Interviewer: The target is large ribosomal subunit protein uL23 from Endomicrobium trichonymphae: MDIRNIIKRPIVTEKAVLMKEKSNKYTFVVDKSANKFQIKYAVETLFNVKVKSVHTSNCVGKSLKVGRYAAGYRSDWKKAIVKLGKGQEIQLADKV

The starting nanobody, numbered sequentially, is: QVQLQESGGGLVQPGGSLRLSCTASESINRFFLMGWYRQISGKERELVARIIRASGKTDYSDSVKGRFTITRDNTKNTVYLQMNSLKRGDTAVYYCNADGFRYYEKEDIWGQGTQVTVSS

Predicted complex (target, then binder):
């Protein structure tokens, strides 16, 4: 629903940068409840690009667990890999 | 950290106009989404208007469509909210918001708010 909260931040690991350079794929942390359709819509709308595909993964957060109750310093998170159409790019904030 | 400074609030009669300004302490180029929210006393903060950097597309809440206009001026690092045909129901604290990325972290910045009071 709220497009502002769907895309949380880019992931810029060495692997993610290679996927961008070789396959025009951008990797984001996204809202855990967001589906592929919502993610596609958010990326296309916010960045004015055409999205060819979206793949998502549920990732385990880094947490300290005590018994069955999670008291972690990070929660689980969702990753999206977004492939753009040819000649499309997202101008993210550069390094400062 | 970037700071947002709102101005232009005040007292106005029904049917009147005000222009709110939100000026950032740094360039706003990295903010892919900027907007205005308001908090009517006793209610949750709600979207008023927002503007998307990449396309210039604007969204308005139904209660302000046709009366309010958001614009963005990157050369002045400022976002404006032109408010026309003001109603008593527009009385609220108005907040500027900016969303972007810095150092690969989400940057979700809010101003301190400016009071708009519509009263006869």
């Amino acid at each position: 629903m709220d497009i502002r909260n769907i895309i949380k931040r880019p992931i810029v690991t060495e692997k993610a940068v290679l996927m961008k350079e070789k396959s025009n794929k951008y990797t984001f942390v996204v809202d855990k409840s967001a589906n592929k359709f919502q993610i596609k819509y958010a990326v296309e709308t916010l960045f004015n690009v055409k999205v060819k595909s979206v793949h998502t993964s549920n990732c385990v957060g880094k947490s300290l667990k005590v018994g069955r109750y999670a008291a972690g310093y990070r929660s689980d998170w969702k990753k999206a890999i977004v492939k753009l159409g040819k000649g499309q790019e997202i101008q993210l904030a550069d390094k400062v | 950290q970037v700071q947002l400074q709102e101005s232009g609030g005040g007292l106005v009669q029904p049917g009147g106009s005000l222009r709110l300004s939100c000026t950032a302490s740094e360039s706003i180029n990295r903010f892919f989404l900027m907007g205005w929210y308001r908090q009517i006393s006793g209610k949750e903060r709600e979207l008023v208007a927002r503007i998307i950097r990449a396309s210039g597309k604007t969204d308005y809440s139904d209660s302000v469509k046709g009366r309010f206009t958001i614009t963005r001026d990157n050369t002045k690092n400022t976002v404006y909210l032109q408010m026309n045909s003001l109603k008593r129901g527009d009385t609220a604290v108005y907040y500027c918001n900016a969303d972007g990325f810095r150092y690969y972290e989400k940057e979700d910045i809010w101003g301190q708010g400016t009071q708009v009071t519509v009263s006869s």

Designer: All structures and effects on binding here are a model's predictions, presumably reasonable but not measured.

Interviewer: The first variant is M34->I, in the binder's CDR1. What does it do?

Designer: M34 has no steady contact with the target. The mutation is predicted to be beneficial, so this becomes the working design. I34 makes no steady contact either. Elsewhere, binder Y37 gains a hydrogen bond to target D2, while binder F32 and I52 lose target L46 and binder D99 loses its salt bridge to target R4. These shifts don't explain the gain.

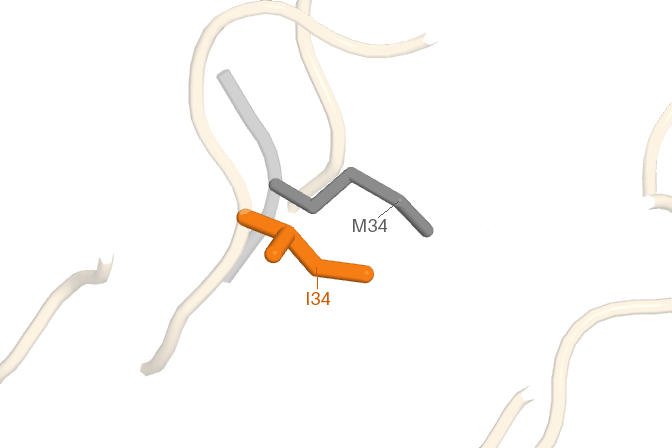
M34->I, with no target residue near enough to draw; close-ups show old side chains in gray, new ones in orange and target residues in blue. Here and below, any dashes link polar atoms that lie close in one sampled model; some don't hold up in repeat predictions, and the text doesn't count them.

Interviewer: What about Y104->G, in CDR3?

Designer: Y104 lies against the target's P10, V12 and A93. The predicted effect is negative, and tyrosine stays. Glycine only grazes target R9, so the cost may come from uncovering the nonpolar patch beneath the ring.

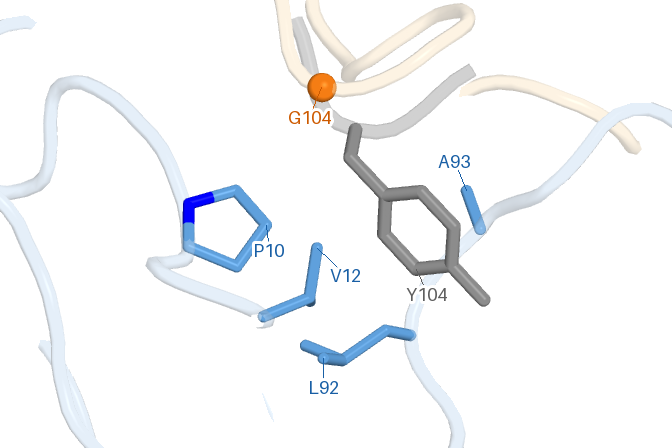
Y104->G, with target P10, V12, L92 and A93.

Interviewer: And I52->L, in CDR2?

Designer: I52 rests on T45, in a target helix. The swap is predicted to be strongly deleterious, and the model cannot place the binder with confidence. Leucine is the same size but branches farther from the backbone, which suggests that shape matters here.

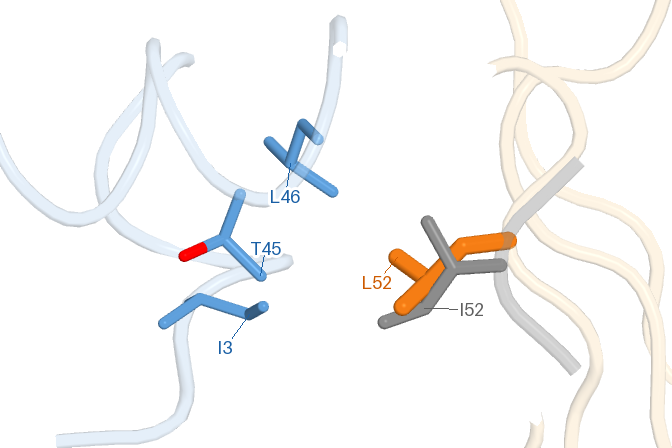
I52->L, with target I3, T45 and L46.

Interviewer: How does the combination of F32->L, F101->L and D108->Q fare?

Designer: In CDR1, F32 touches target F47. In CDR3, F101 covers the target's K8, R9 and P10 strand, and D108 forms a salt bridge with target R4. Together the mutations are predicted to be deleterious. L32 keeps F47, L101 touches P10 and F47, and Q108 hardly reaches R4, although binder D99 regains its bridge there. Less aromatic surface or the missing charge could be responsible; this variant cannot separate them.

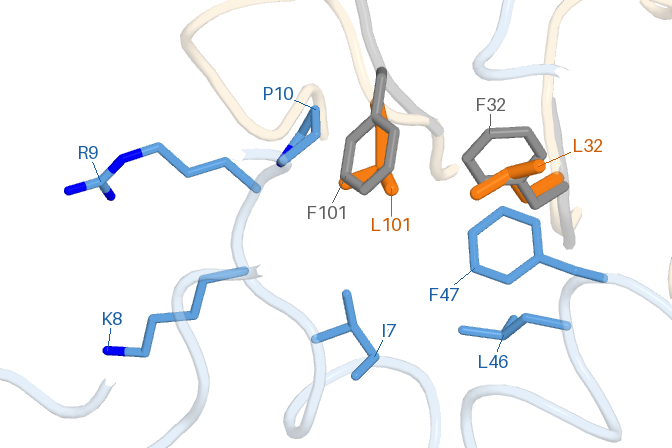
F101->L and F32->L, with target I7, K8, R9, P10, L46 and F47.

Interviewer: What happens with N97->Y, at the base of CDR3?

Designer: N97 just brushes target R4. Tyrosine has a strongly negative predicted effect, leaving no reliable binding arrangement. A bulky, rigid ring may not fit where the binder closes around that arginine.

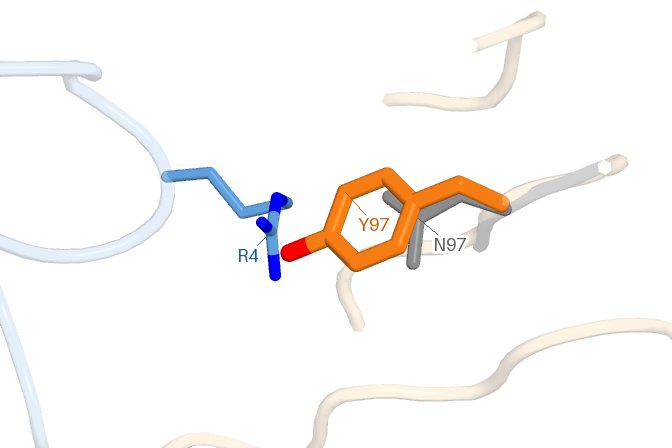
N97->Y, laid onto the earlier design's pose, with target R4.

Interviewer: How about K106->R, also in CDR3?

Designer: K106 hydrogen-bonds to the backbone of target R4 and leans on K8. The change is predicted to be neutral, so lysine remains. Arginine bonds to the backbone of R4, I7 and K8, but also puts its positive charge near that of R4. Repulsion may offset the added bonds.

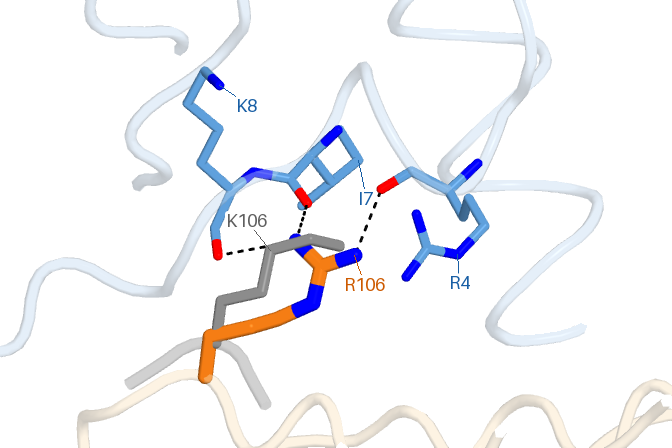
K106->R, with target R4, I7 and K8.

Interviewer: What does R50->E do in CDR2?

Designer: R50 makes a salt bridge with target D2 and sits against I3. Reversing the charge is predicted to be severely deleterious, with no dependable pose. Glutamate would face another acid, probably turning attraction into repulsion.

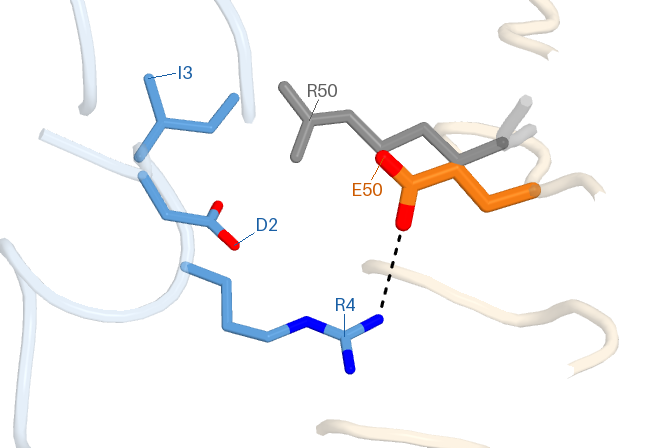
R50->E, with target D2, I3 and R4.

Interviewer: And S55->L, farther along that loop?

Designer: S55 touches N48, in a target loop. Here the predicted effect is negative. Leucine reaches both T45 and N48, and binder A54 gains a backbone hydrogen bond to N48, so the contacts alone don't account for the loss. Perhaps a greasy side chain is poorly suited to these polar neighbors.

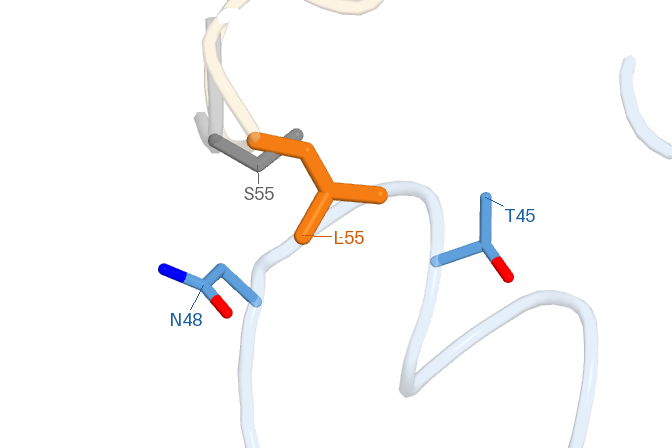
S55->L, with target T45 and N48.

Interviewer: What comes of L33->P, in CDR1?

Designer: L33 nestles against target R4 and L46. Proline is predicted to be highly deleterious, and the binder's placement becomes uncertain. It offers less nonpolar reach, restricts the backbone and lacks an amide hydrogen, so it could disturb both the contact and the binder's local fold.

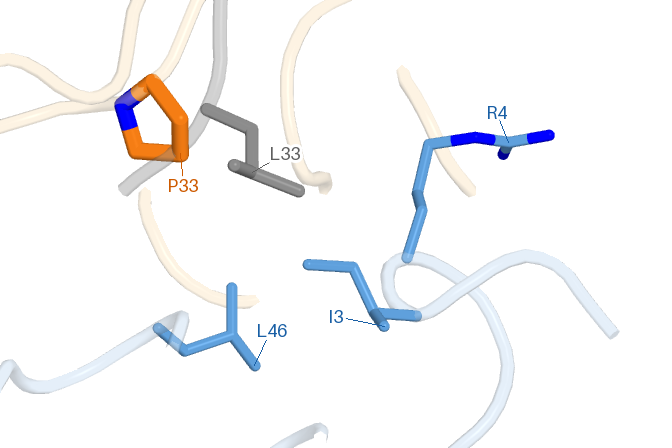
L33->P, laid onto the earlier design's pose, with target I3, R4 and L46.

Interviewer: Suppose G56->D, Y104->G and K106->R come together?

Designer: G56, in CDR2, has no lasting target contact. Y104 covers target P10, V12 and A93, and K106 meets the R4 backbone and K8. The predicted effect is positive, and all three mutations enter the working design.

D56 has no lasting contact either, G104 skims R9, P10 and V12, and R106 bonds to the backbone of R4, I7 and K8. Binder F32 and I52 regain target L46 and binder D99 bridges to R4 again, while binder Y37 loses its bond to D2. Separately, Y104->G is unfavorable and K106->R neutral, but G56->D has no variant of its own, so the credit belongs to the combination.

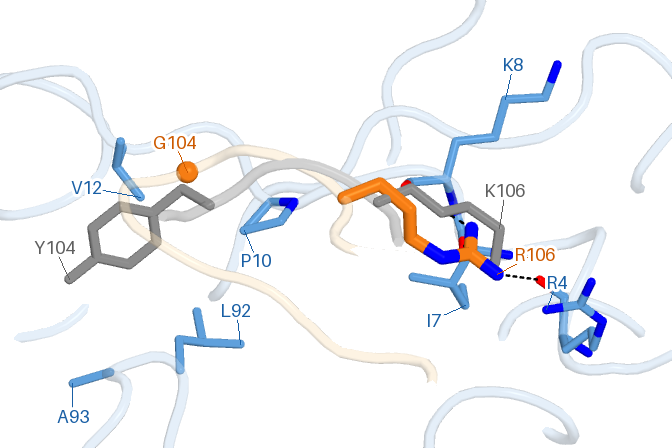
K106->R and Y104->G, with target R4, I7, K8, P10, V12, L92 and A93.

Interviewer: Back at position 97, what about N97->Q?

Designer: N97 still has only a glancing contact with target R4. Glutamine is predicted to be beneficial and is carried forward. It too touches R4 only lightly, but binder D99 now packs against that arginine as well as pairing with its charge. A slightly longer, flexible amide may help its neighbor settle, without tyrosine's bulk.

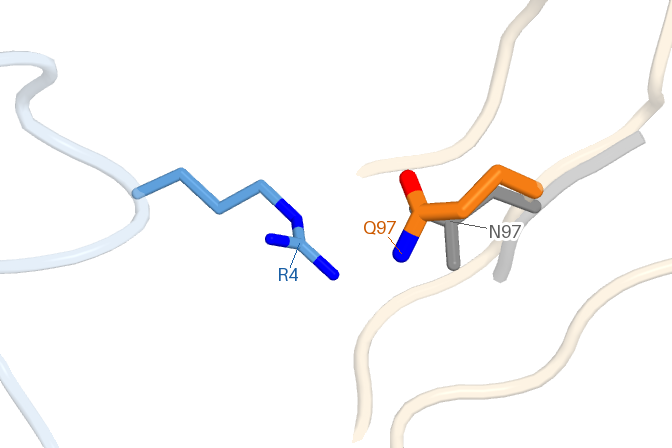
N97->Q, with target R4.

Interviewer: What is the result of I52->L with G104->L and R106->Y?

Designer: I52 now contacts target T45 and L46, G104 skims R9, P10 and V12, and R106 holds the backbone of R4, I7 and K8. The set has a large negative predicted effect and yields no trustworthy pose. I52->L does as much alone in an earlier design, so it may be enough here. Tyrosine is also unlikely to reproduce arginine's backbone bonds, but neither CDR3 mutation can be judged separately.

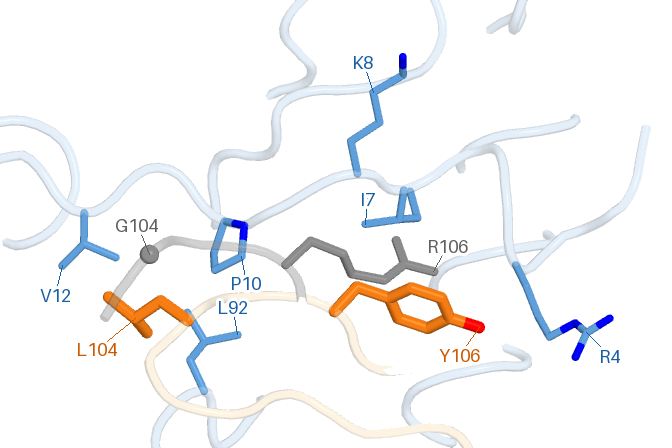
R106->Y and G104->L, with target R4, I7, K8, P10, V12 and L92.

Interviewer: And Q97->D?

Designer: Q97 sits at the edge of target R4's reach. Aspartate is predicted to be deleterious, so glutamine stays. D97 does form a salt bridge with R4, and binder Y37 comes into contact with it, but binder D99 loses its packing there. With D99 and D108 already paired to R4, another acid may just compete with them and crowd like charges together.

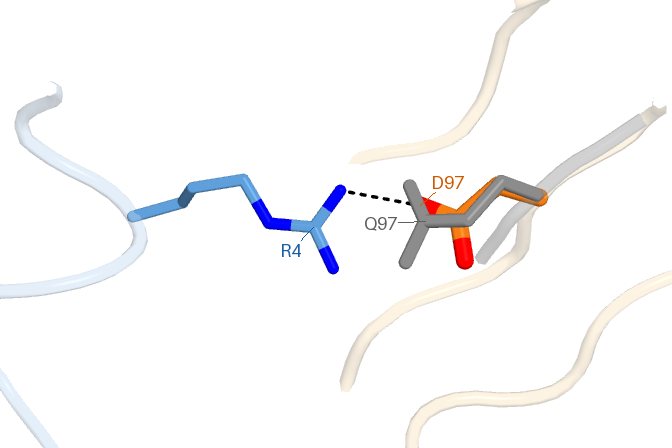
Q97->D, with target R4.

Interviewer: What does F101->L do by itself?

Designer: F101 spans target R9, P10 and F47. The predicted effect is strongly negative. Leucine keeps only P10, and binder F32 also loses F47; a new salt bridge from binder R102 to target D94 does not compensate. The broad ring seems to link the target's strand and helix in a way leucine cannot fully match.

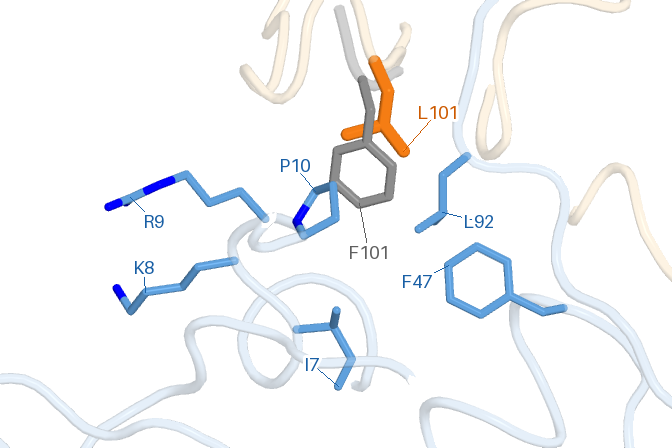
F101->L, with target I7, K8, R9, P10, F47 and L92.

Interviewer: How does G104->D turn out?

Designer: G104 makes only faint contact with target R9, P10 and V12. The prediction is neutral, and glycine is kept. Both D104 and binder Y103 now touch V12. Placing a charge against a nonpolar residue may cancel the value of that added contact.

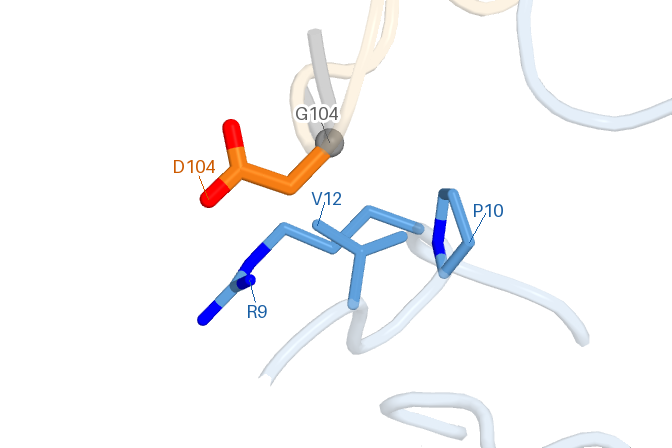
G104->D, with target R9, P10 and V12.

Interviewer: What about A54->W, in CDR2?

Designer: A54 tucks against target F47 and N48. Tryptophan is predicted to be very deleterious, and no convincing complex emerges. The loop probably lies too close to the end of the target's helix to accommodate so large a ring.

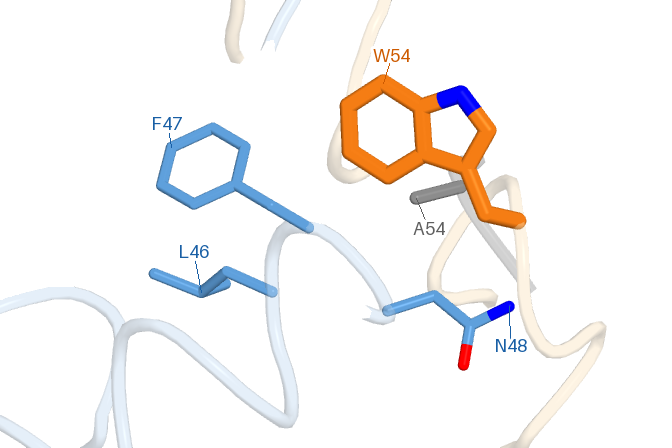
A54->W, with target L46, F47 and N48.

Interviewer: And F32->V together with R102->L and R106->L?

Designer: F32 lies on target L46 and F47, R102 in CDR3 has no steady partner, and R106 bonds to the backbone of R4, I7 and K8. The predicted effect is sharply negative, with the binder's position left unresolved. Valine shrinks a hydrophobic contact, and a leucine side chain at 106 cannot donate hydrogen bonds. Either could matter, and R102->L cannot be ruled out.

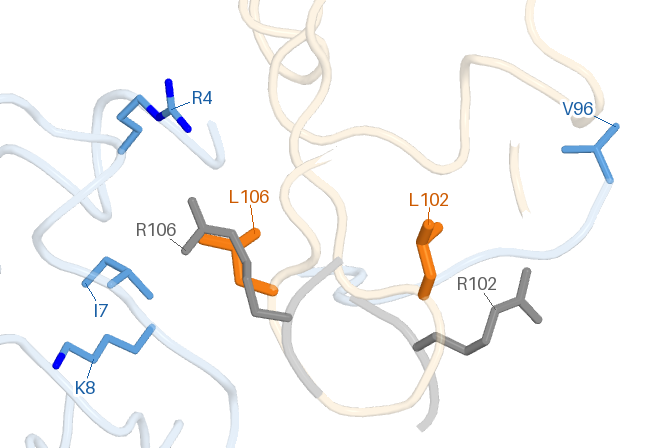
R106->L and R102->L, with target R4, I7, K8 and V96.

Interviewer: Which design comes out best overall?

Designer: The working design with M34->I, G56->D, N97->Q, Y104->G and K106->R. It is predicted to bind far better than the start, with a confidently modelled interface. Its sequence is: QVQLQESGGGLVQPGGSLRLSCTASESINRFFLIGWYRQISGKERELVARIIRASDKTDYSDSVKGRFTITRDNTKNTVYLQMNSLKRGDTAVYYCQADGFRYGEREDIWGQGTQVTVSS

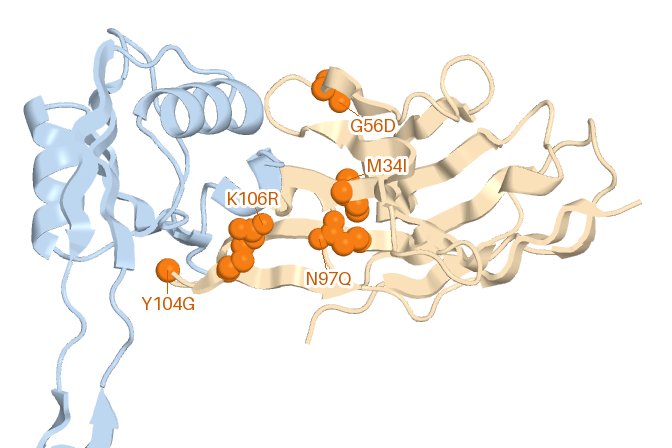
The whole final complex, with the target in pale blue, the binder in pale orange and side chains that differ from the start as orange spheres.

Interviewer: So what does this target want from a binder?

Designer: The predictions favor closely fitted nonpolar side chains over the target's T45, L46 and F47: binder F32, L33, a beta-branched I52 and a small A54. They also favor an aromatic ring at binder 101, reaching from F47 to R9 and P10, and serine over leucine at 55, beside target N48.

The charged part of the site is best served by binder R50 opposite target D2, and by binder D99 and D108 around target R4, with a neutral glutamine at 97. A long, basic hydrogen-bond donor at binder 106 suits the target's backbone, with lysine and arginine about equal when compared directly. Position 104 depends on context: glycine is unfavorable alone, yet belongs to a favorable combination.

The predictions argue against an acid at 50 or 97, large rings at 54 or 97, proline at 33 and leucine at 52 or 101. They also caution against judging a mutation by its new contacts, since even an added salt bridge can come with weaker predicted binding.